# An antibody Fv against ribosomal protein S30 from Portibacter

The starting design was an antibody Fv, a paired heavy and light variable domain, set against the strands and neighbouring loops of the Portibacter 30S ribosomal protein S30. All structures and binding effects described here were predicted by computation, and none was measured at the bench.

Target sequence: MKIIIESPFTIDEASDQQIREKLHSLEEFKMNITQVFLYFKIDDGEANKVANCEIEIHLPGPVIFASDANKDFMKSFHSAFTKAKRQFLKRKEVLKSN

Starting design: VH: DVQLQESGPGLVKPSQSLSLTCSVTGYSLNDRGIWNWIRQFPGNKLEWMGYILRFGGTHYNPSLKNRVSITRDTSKNQFFLKLNSVTAEDTARYYCTRDRRGIDYWGQGTLVTVSA VL: DIVMTQSQKFMSTSVGDRVSITCKASQNINGAVAWYQQKPGQSPKLLIYSASNRQTGVPDRFTGSGSGTDFTLTINNMKSEDLADYFCQQYYSDYYTFGAGTKLELK

Backbone model:
């Protein structure tokens, strides 16, 4: 599946690989994921810069969206991914009961 | 309304470079989207050439090898195609497009003829 | 390369008919298929994305179906304005590929 990562900062190769591996792990559930968009933003507060990570999982039907923020961009990704996966599995359960 | 408009020379000599501009109105290149170049050959075959993302990341059709490059100028809301070492086989109608959930916006296309 | 095969280059049809245009992918693409309509002298127009999701403004007589490798665009109640070329496209990989197209013609 196609994964699009948009980031205003450089993502090191190791982090990029971890992100892609984690997103690809969703394919095991056979939910016909067509593409995934991952967006990083920097939220600039006076005392703290945080990275916001937004994940869009595209599949037949409505897009699954989740986001979270952290000072560490990889932590923001892992937290957003956990939220997205929860919604993804919930949709799988609804489809199974129909 | 979102509009994409291609511009550039309609005639290019073999072995030279083809350069095109896509001008975008009604939508910002700084917004989300995948910005493509796609060409249509005589006989209607469509070929995706590559795309550029909001922060400048690019992906290219491997069949074009390293002949293609796509760049952007966000201050002018434009993105560009360069195709090197053209031959008559590069004669086609060239489209710039936006893609997010399918390719939902297409330019009008511009015909480029490669001829001596 | 993911090859998208539209086995019918031409299809003859009549106004009011139900028309089905097929497209086969060379591998599983999870429904990452879009369908485009192109009329003479015009740019392609998006009809369907994600195999079955209708683009805004597209009449509900156009439906997309299929998964895995076999995909279908169906036109219910064919109208004269639907005479065009129809292309499928995969966006599952980073390298988009198109079918060769199917031209709808009047009988």
């Amino acid at each position: 599946m196609k994964i699009i990562i948009e980031s205003p900062f450089t993502i090191d190769e190791a982090s990029d690989q971890q992100i892609r591996e984690k997103l690809h792990s969703l394919e095991e559930f056979k939910m016909n994921i067509t593409q995934v968009f991952l967006y990083f933003k920097i939220d600039d507060g006076e005392a703290n810069k945080v990275a916001n990570c937004e994940i869009e999982i595209h599949l037949p039907g409505p897009v699954i969206f989740a986001s979270d923020a952290n000072k560490d961009f990889m932590k923001s990704f892992h937290s957003a991914f956990t939220k997205a996966k929860r919604q993804f599995l919930k949709r799988k359960e609804v489809l199974k009961s129909n | 309304d979102v509009q994409l408009q291609e511009s550039g020379p309609g005639l290019v000599k073999p072995s030279q470079s083809l350069s095109l501009t896509c001008s975008v109105t009604g939508y910002s290149l700084n917004d989300r989207g995948i910005w493509n170049w796609i060409r249509q050959f005589p006989g209607n075959k469509l070929e995706w050439m590559g795309y550029i993302l909001r922060f400048g990341g690019t992906h290219y059709n491997p069949s074009l090898k390293n002949r293609v490059s796509i760049t952007r100028d966000t201050s002018k809301n434009q993105f560009f195609l360069k195709l090197n070492s053209v031959t008559a086989e590069d004669t086609a109608r060239y489209y710039c497009t936006r893609d997010r959930r399918g390719i939902d916006y297409w330019g009008q296309g511009t015909l480029v003829t490669v001829s001596a | 390369d993911i090859v998208m095969t539209q086995s019918q280059k031409f299809m003859s049809t009549s106004v009011g008919d139900r028309v089905s245009i097929t497209c086969k992918a060379s591998q599983n693409i999870n429904g990452a298929v879009a369908w485009y309509q192109q009329k003479p002298g015009q740019s392609p127009k998006l009809l369907i994305y994600s195999a079955s999701n209708r683009q805004t403004g597209v009449p509900d007589r156009f439906t997309g179906s299929g998964s895995g490798t076999d995909f279908t665009l169906t036109i219910n109640n064919m109208k004269s304005e639907d005479l065009a070329d129809y292309f499928c496209q995969q966006y599952y990989s980073d390298y988009y590929t198109f079918g060769a197209g199917t031209k709808l013609e009047l009988k």

Binder residues carry the prefix H: for the heavy chain or L: for the light chain, and target residues have no prefix. Numbering runs sequentially along each chain rather than following an antibody scheme.

The heavy chain lay across the target's strands. H:I34, H:Y51 and H:L53 gathered around I4, with H:I34 also touching F37, while H:R54 formed a salt bridge with E6 and H:F55 covered E6, S7 and P8. H:R32 rested on Y39 and paired with E54 and E56, close to the like charge of K41. In CDR-H3, H:R100 bonded to Q35 and E56, and H:R101 leaned on H58.

The light chain met the N-terminus through L:Y92 and L:Y96, while L:N30, L:A32 and L:Y91 followed the stretch from N32 to Q35. Each candidate was built on the best design so far, called the working design, and compared with it.

## The heavy-chain loops at E6 and E56

The first candidate, H:R54I/H:R100Y, outperformed the starting design in silico. In CDR-H2, isoleucine gave up the salt bridge to E6 but still lay against that residue, and its backbone now formed a hydrogen bond to it. In CDR-H3, tyrosine kept the backbone hydrogen bond to Q35, exchanged the salt bridge with E56 for a hydrogen bond, and added packing against F37 and H58. L:Y91 also gained contact with T34.

A tyrosine can cover aromatic neighbours with its ring while offering a hydroxyl to a carboxylate, which plausibly suited this mixed patch. The gain could not be divided between the two mutations, and both entered the working design.

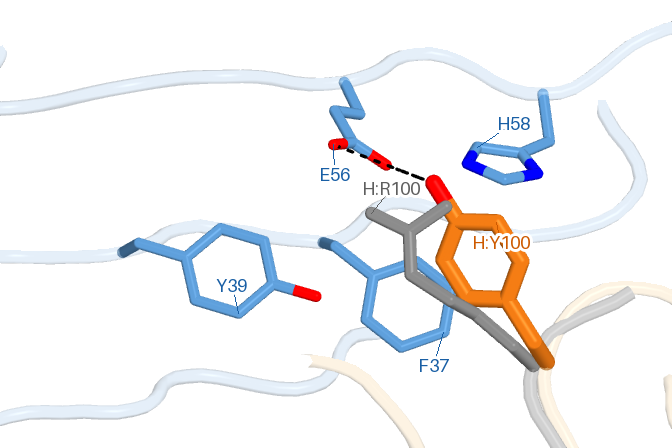
H:R100Y beside F37, Y39, E56 and H58, with the old side chain in gray, the new one in orange and target residues in blue. Only one of the repeated predictions is pictured each time, with dashes for its possible hydrogen bonds; the description keeps to bonds found in a majority of the models.

## The light-chain loops and the area around I4

With L:N53T/L:Y92N, predicted affinity fell. Position L:53 in CDR-L2 only grazed the loop around P60, both before and after. The larger change was in CDR-L3, where L:Y92 had packed against M1 and made hydrogen bonds to the M1 backbone, the K2 backbone and the helix residue E27. The shorter asparagine merely brushed M1 and K2.

L:N30 also lost its hold on N32 and I33, and a salt bridge between H:D99 and K2 in the working design disappeared. Removing the tyrosine seemed the likelier cause, though it was not tested alone. The pair was discarded.

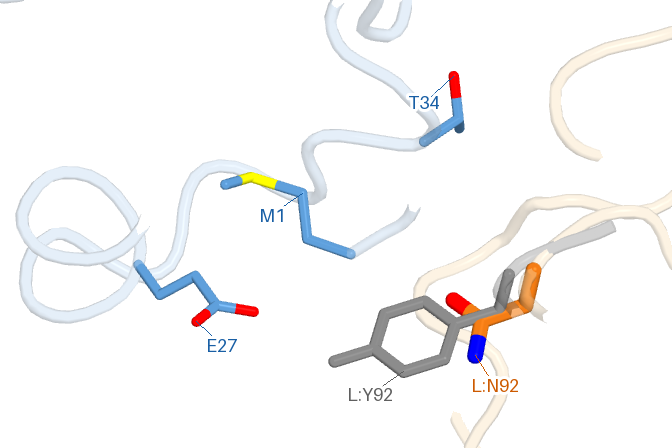
L:Y92N with target residues M1, E27 and T34.

H:Y51W/L:A32E underperformed by a wide margin in silico, and the complex could not be modelled with confidence. In the working design, H:Y51 had only just reached I4, and the small L:A32 of CDR-L1 had sat against T34. Both replacements added bulk, and glutamate added a charge that would be costly to bury. Crowding was a reasonable guess, but there were no reliable new contacts to check it against. Neither mutation was kept.

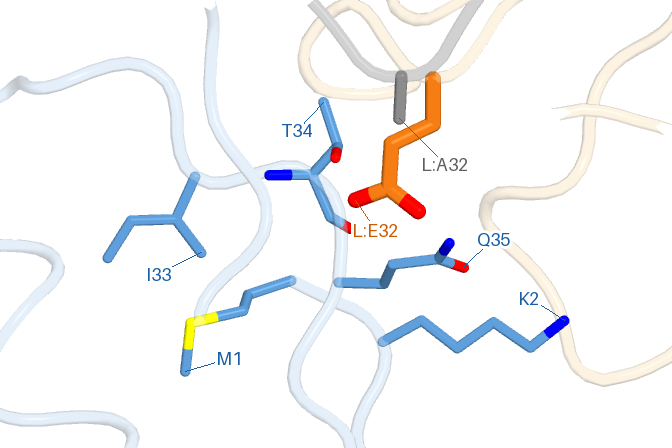
L:A32E with M1, K2, I33, T34 and Q35 of the target.

Predicted affinity also dropped sharply for H:G33R/H:Y51A. The original residues had lightly touched E6 and I4, respectively, and neither replacement made steady contact with the target. H:I54 gained Y39, but H:I34 came off I4, H:Y100 came off F37, and the H:D99 salt bridge broke.

Since the losses lay beyond the mutated sites, the glycine in CDR-H1, the tyrosine in CDR-H2 or both may have helped to position their neighbours. The working design stayed as it was.

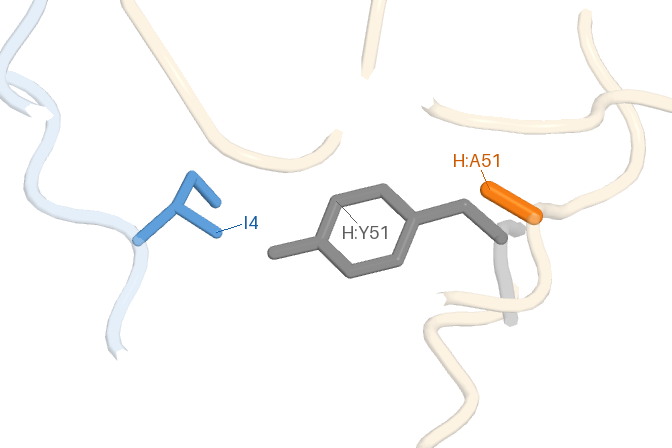
H:Y51A next to target residue I4.

## Heavy-chain positions facing the strands

The next candidate, H:I54K/H:Y100L, fell far below the working design in predicted affinity and gave no trustworthy binding geometry. Lysine returned a positive charge to the position beside E6. Leucine removed both the ring that had covered F37 and H58 and the hydroxyl able to bond with E56. Losing that dual role could have mattered, although the two mutations could not be separated, and both were dropped.

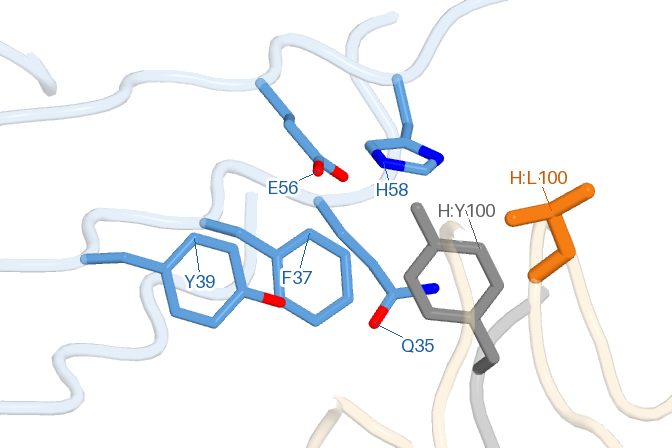
H:Y100L among Q35, F37, Y39, E56 and H58.

On its own, H:G33E underperformed in silico and was set aside. Like the glycine before it, the glutamate made only marginal contact with E6. Elsewhere, H:D99 lost K2 and L:Y91 lost T34. Repulsion from E6 was possible, but the earlier candidate with arginine here had also fared poorly. A simpler inference, covering both, was that this loop preferred the small size or backbone freedom of glycine.

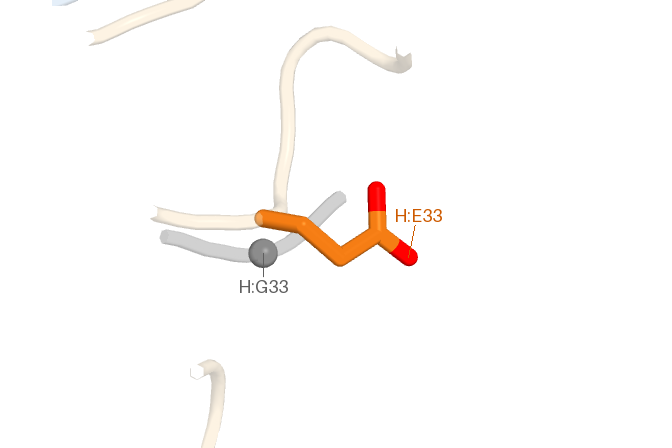
H:G33E, with no target residue near enough to be drawn.

## The light chain at the N-terminus and the P60 loop

L:Y92N/L:D94E lowered predicted affinity. Lengthening the acid at L:94 left its contact with K2 as faint as before. Asparagine at L:92 again gave up the tyrosine's bonds to M1, K2 and E27, and again L:N30 and H:D99 lost their partners, although L:N53 gained packing against P60.

The same losses had now appeared with two different companion mutations, strengthening the inference that L:Y92 helped to seat this end of the interface. The tyrosine was retained, as was L:D94.

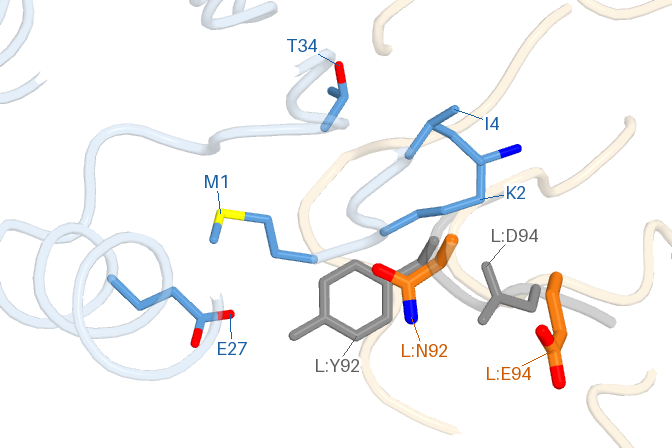
L:Y92N and L:D94E with M1, K2, I4, E27 and T34.

Predicted affinity rose with the single mutation L:N53D. Asparagine had skimmed L59, P60 and G61, whereas aspartate packed against P60 and formed a hydrogen bond to the backbone of G61. The two side chains are nearly the same size, but a carboxylate is a stronger hydrogen-bond acceptor and pairs well with an exposed backbone NH. That probably explained the benefit, since no salt bridge was involved. L:D53 joined the working design.

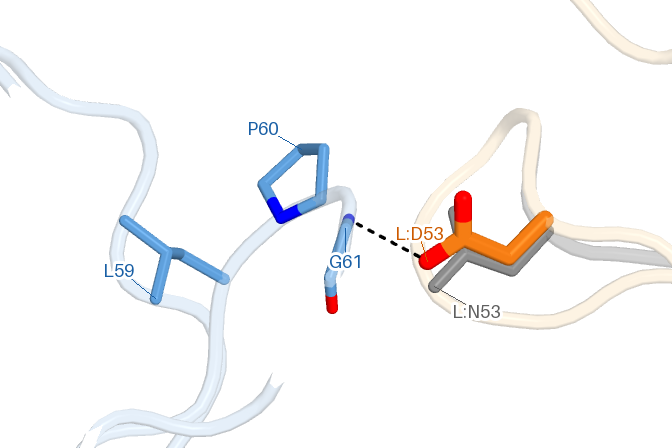
L:N53D beside the target loop of L59, P60 and G61.

## CDR-H3 and the light chain near N32 and P60

H:Y100D/L:D53Q underperformed the updated working design in silico. Aspartate at H:100 kept only the backbone hydrogen bond to Q35, losing F37, H58 and E56, and it brought a negative charge to an already acidic area. The longer, neutral glutamine at L:53 had no steady contact with the target.

H:R32 gained a hydrogen bond to Y39 and moved away from K41, but lost its salt bridge with E54. The H:D99 salt bridge went too. Either mutated site could have accounted for the decline, and neither change was carried forward.

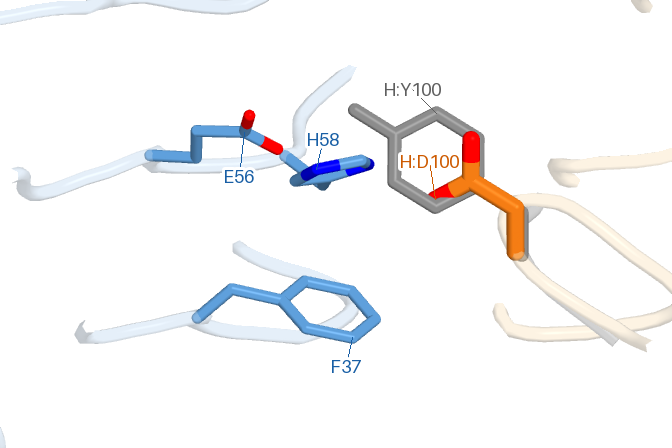
H:Y100D with F37, E56 and H58.

For H:Y100W/L:G31H, predicted affinity went down. Tryptophan preserved the tyrosine's interactions and added packing against E56 and V63. Histidine in CDR-L1 bonded to N32 and packed against N32 and P60, where glycine had only brushed N32 and T34. H:R32 and H:R101 also picked up packing against E56 and V63, respectively.

Against these gains, L:N30 lost its packing on N32, L:Y92 lost its backbone bond with K2, and H:D99 lost its salt bridge. The larger rings may have won local contacts at the expense of the overall fit. The pair was not adopted.

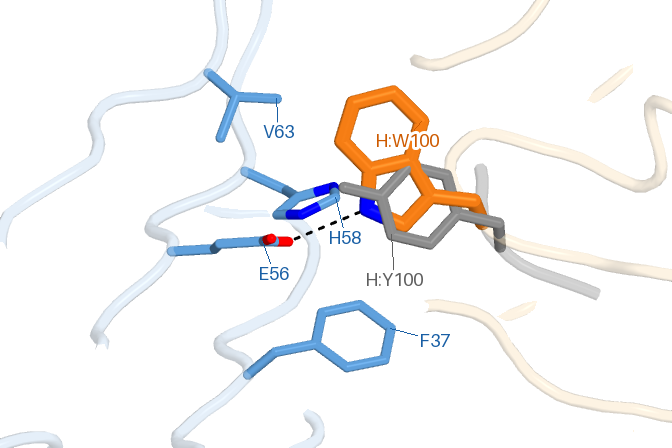
H:Y100W with F37, E56, H58 and V63.

L:G31A/L:S52T outperformed the working design in silico. Alanine reached both N32 and P60 with just a methyl group, and across the interface H:Y51 settled against I4. Threonine at L:52 stayed at the fringe of P60, much as serine had. The contacts suggested that alanine filled a small gap without displacing its neighbours, but a contribution from threonine could not be excluded. Both mutations were carried forward.

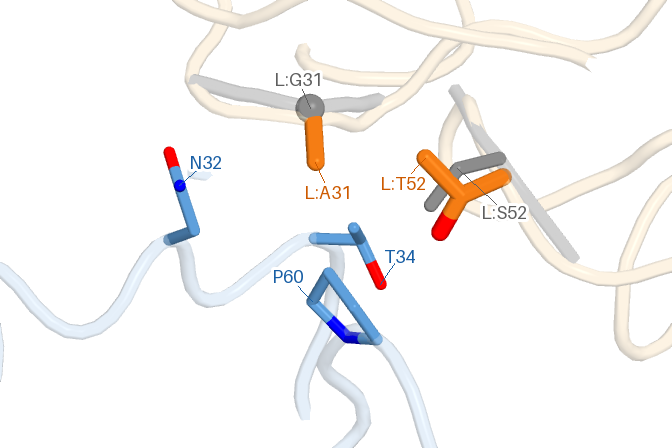
L:G31A and L:S52T near N32, T34 and P60.

## The first strand and the patches at N32 and H58

H:L53I left predicted affinity essentially unchanged. Isoleucine lay against I4 and E6 just as leucine had, so the position of the branch in this CDR-H2 side chain appeared to matter little. Leucine remained in the working design.

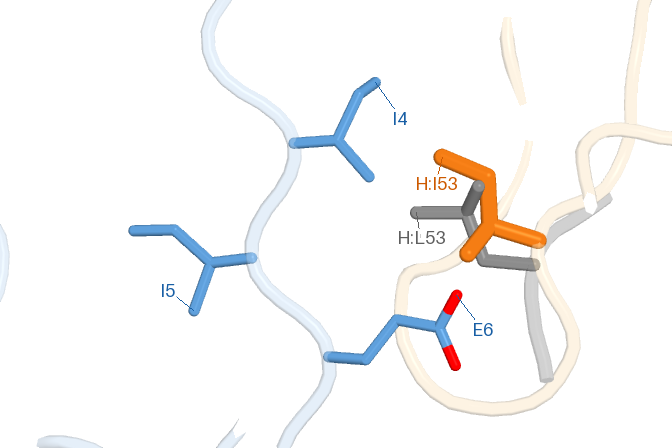
H:L53I alongside I4, I5 and E6.

A large fall in predicted affinity followed L:N30I. Isoleucine still packed against N32, but its hydrocarbon side chain could not replace the asparagine's hydrogen bond to the I33 backbone. The heavy-chain contacts shifted as well: H:Y51 lost I4, H:Y100 lost F37 and H:D99 lost K2.

New contacts from H:R32 to E56, H:I54 to Y39 and H:R101 to the G61 backbone did not compensate. Such wide effects from one mutation suggested that the asparagine helped to align the whole Fv, and it was kept.

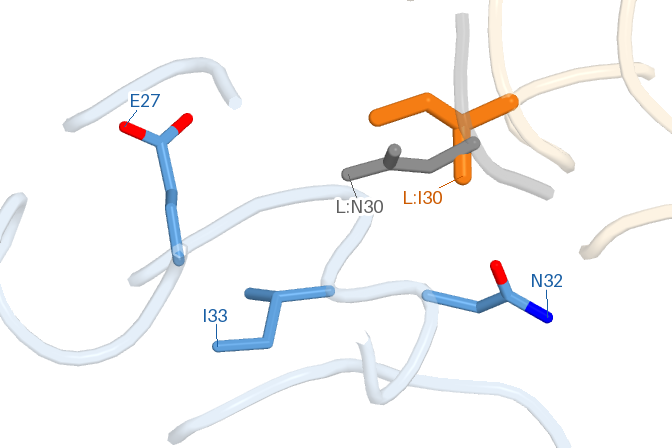
L:N30I with E27, N32 and I33.

H:L53T performed about level with the working design in silico. Threonine traded leucine's packing against I4 and E6 for a hydrogen bond to E6, and H:I54 gained contact with Y39. Together with the isoleucine result, this suggested that the position could accept either a nonpolar or a small polar side chain. With no clear gain, leucine stayed.

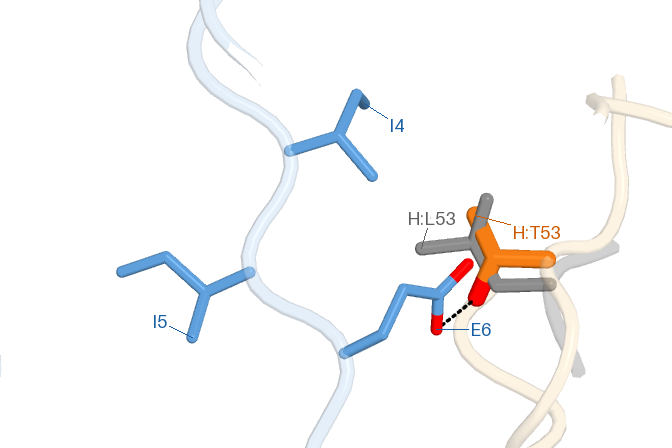
H:L53T alongside I4, I5 and E6.

H:R101H/L:A31V reduced predicted affinity. Arginine had packed against H58, while the shorter histidine only grazed H58 and V63. Valine at L:31 kept the alanine's contacts with N32 and P60 and added none. H:R32 gained packing against E56, but H:Y51 lost I4, H:D99 lost K2, and L:Y92 lost its bond to the M1 backbone. The cause could have been reduced reach at H:101, extra bulk at L:31 or both, and the pair was discarded.

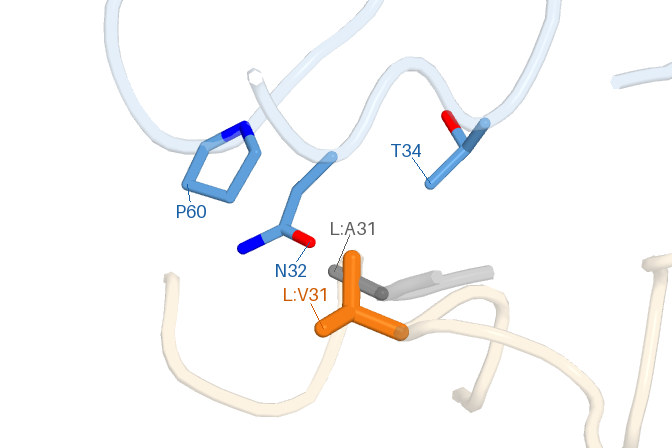
L:A31V near N32, T34 and P60.

## The final design and what the target favors

The best design overall combined H:R54I/H:R100Y with L:G31A/L:S52T/L:N53D. Its predicted affinity was far above that of the starting design, and its interface was modelled with confidence.

Final design: VH: DVQLQESGPGLVKPSQSLSLTCSVTGYSLNDRGIWNWIRQFPGNKLEWMGYILIFGGTHYNPSLKNRVSITRDTSKNQFFLKLNSVTAEDTARYYCTRDYRGIDYWGQGTLVTVSA VL: DIVMTQSQKFMSTSVGDRVSITCKASQNINAAVAWYQQKPGQSPKLLIYSATDRQTGVPDRFTGSGSGTDFTLTINNMKSEDLADYFCQQYYSDYYTFGAGTKLELK

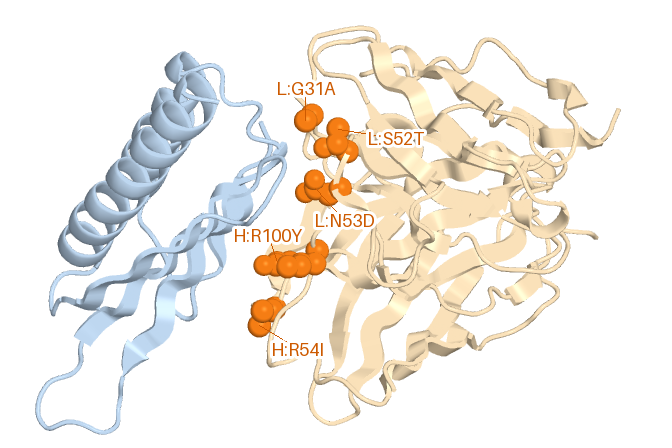
The whole final complex, with the target in pale blue, the binder in pale orange and the side chains that differ from the start as orange spheres.

On the strands, the predictions favored tyrosine at H:100, with a ring for F37 and H58 and a hydroxyl for E56, and the long H:R101 beside it. H:I34, H:Y51 and H:L53 covered I4, while H:I54 and H:F55 lay against E6. Position H:53 tolerated leucine, isoleucine or threonine.

On the light chain, the predictions favored side chains that bond to the target's backbone: asparagine at L:30 for I33, aspartate at L:53 for G61, and tyrosine at L:92 for the N-terminus and nearby E27. Alanine suited the space between N32 and P60 at L:31. K2 was held by L:Y96 and H:D99, and the H:D99 salt bridge was absent from every underperforming candidate that could be modelled, though it was never tested directly.

The clearest things to avoid, by these predictions, were a nonpolar replacement for L:N30 and a large charged residue at H:G33. Paired mutations also argued, less directly, against shortening L:Y92, replacing H:Y51 or H:Y100, and adding bulk at L:A31 or L:A32. Neither pairing opposite charges nor adding contacts was enough in itself, and the favored designs improved the local fit while keeping the light chain's bonds to the target backbone intact.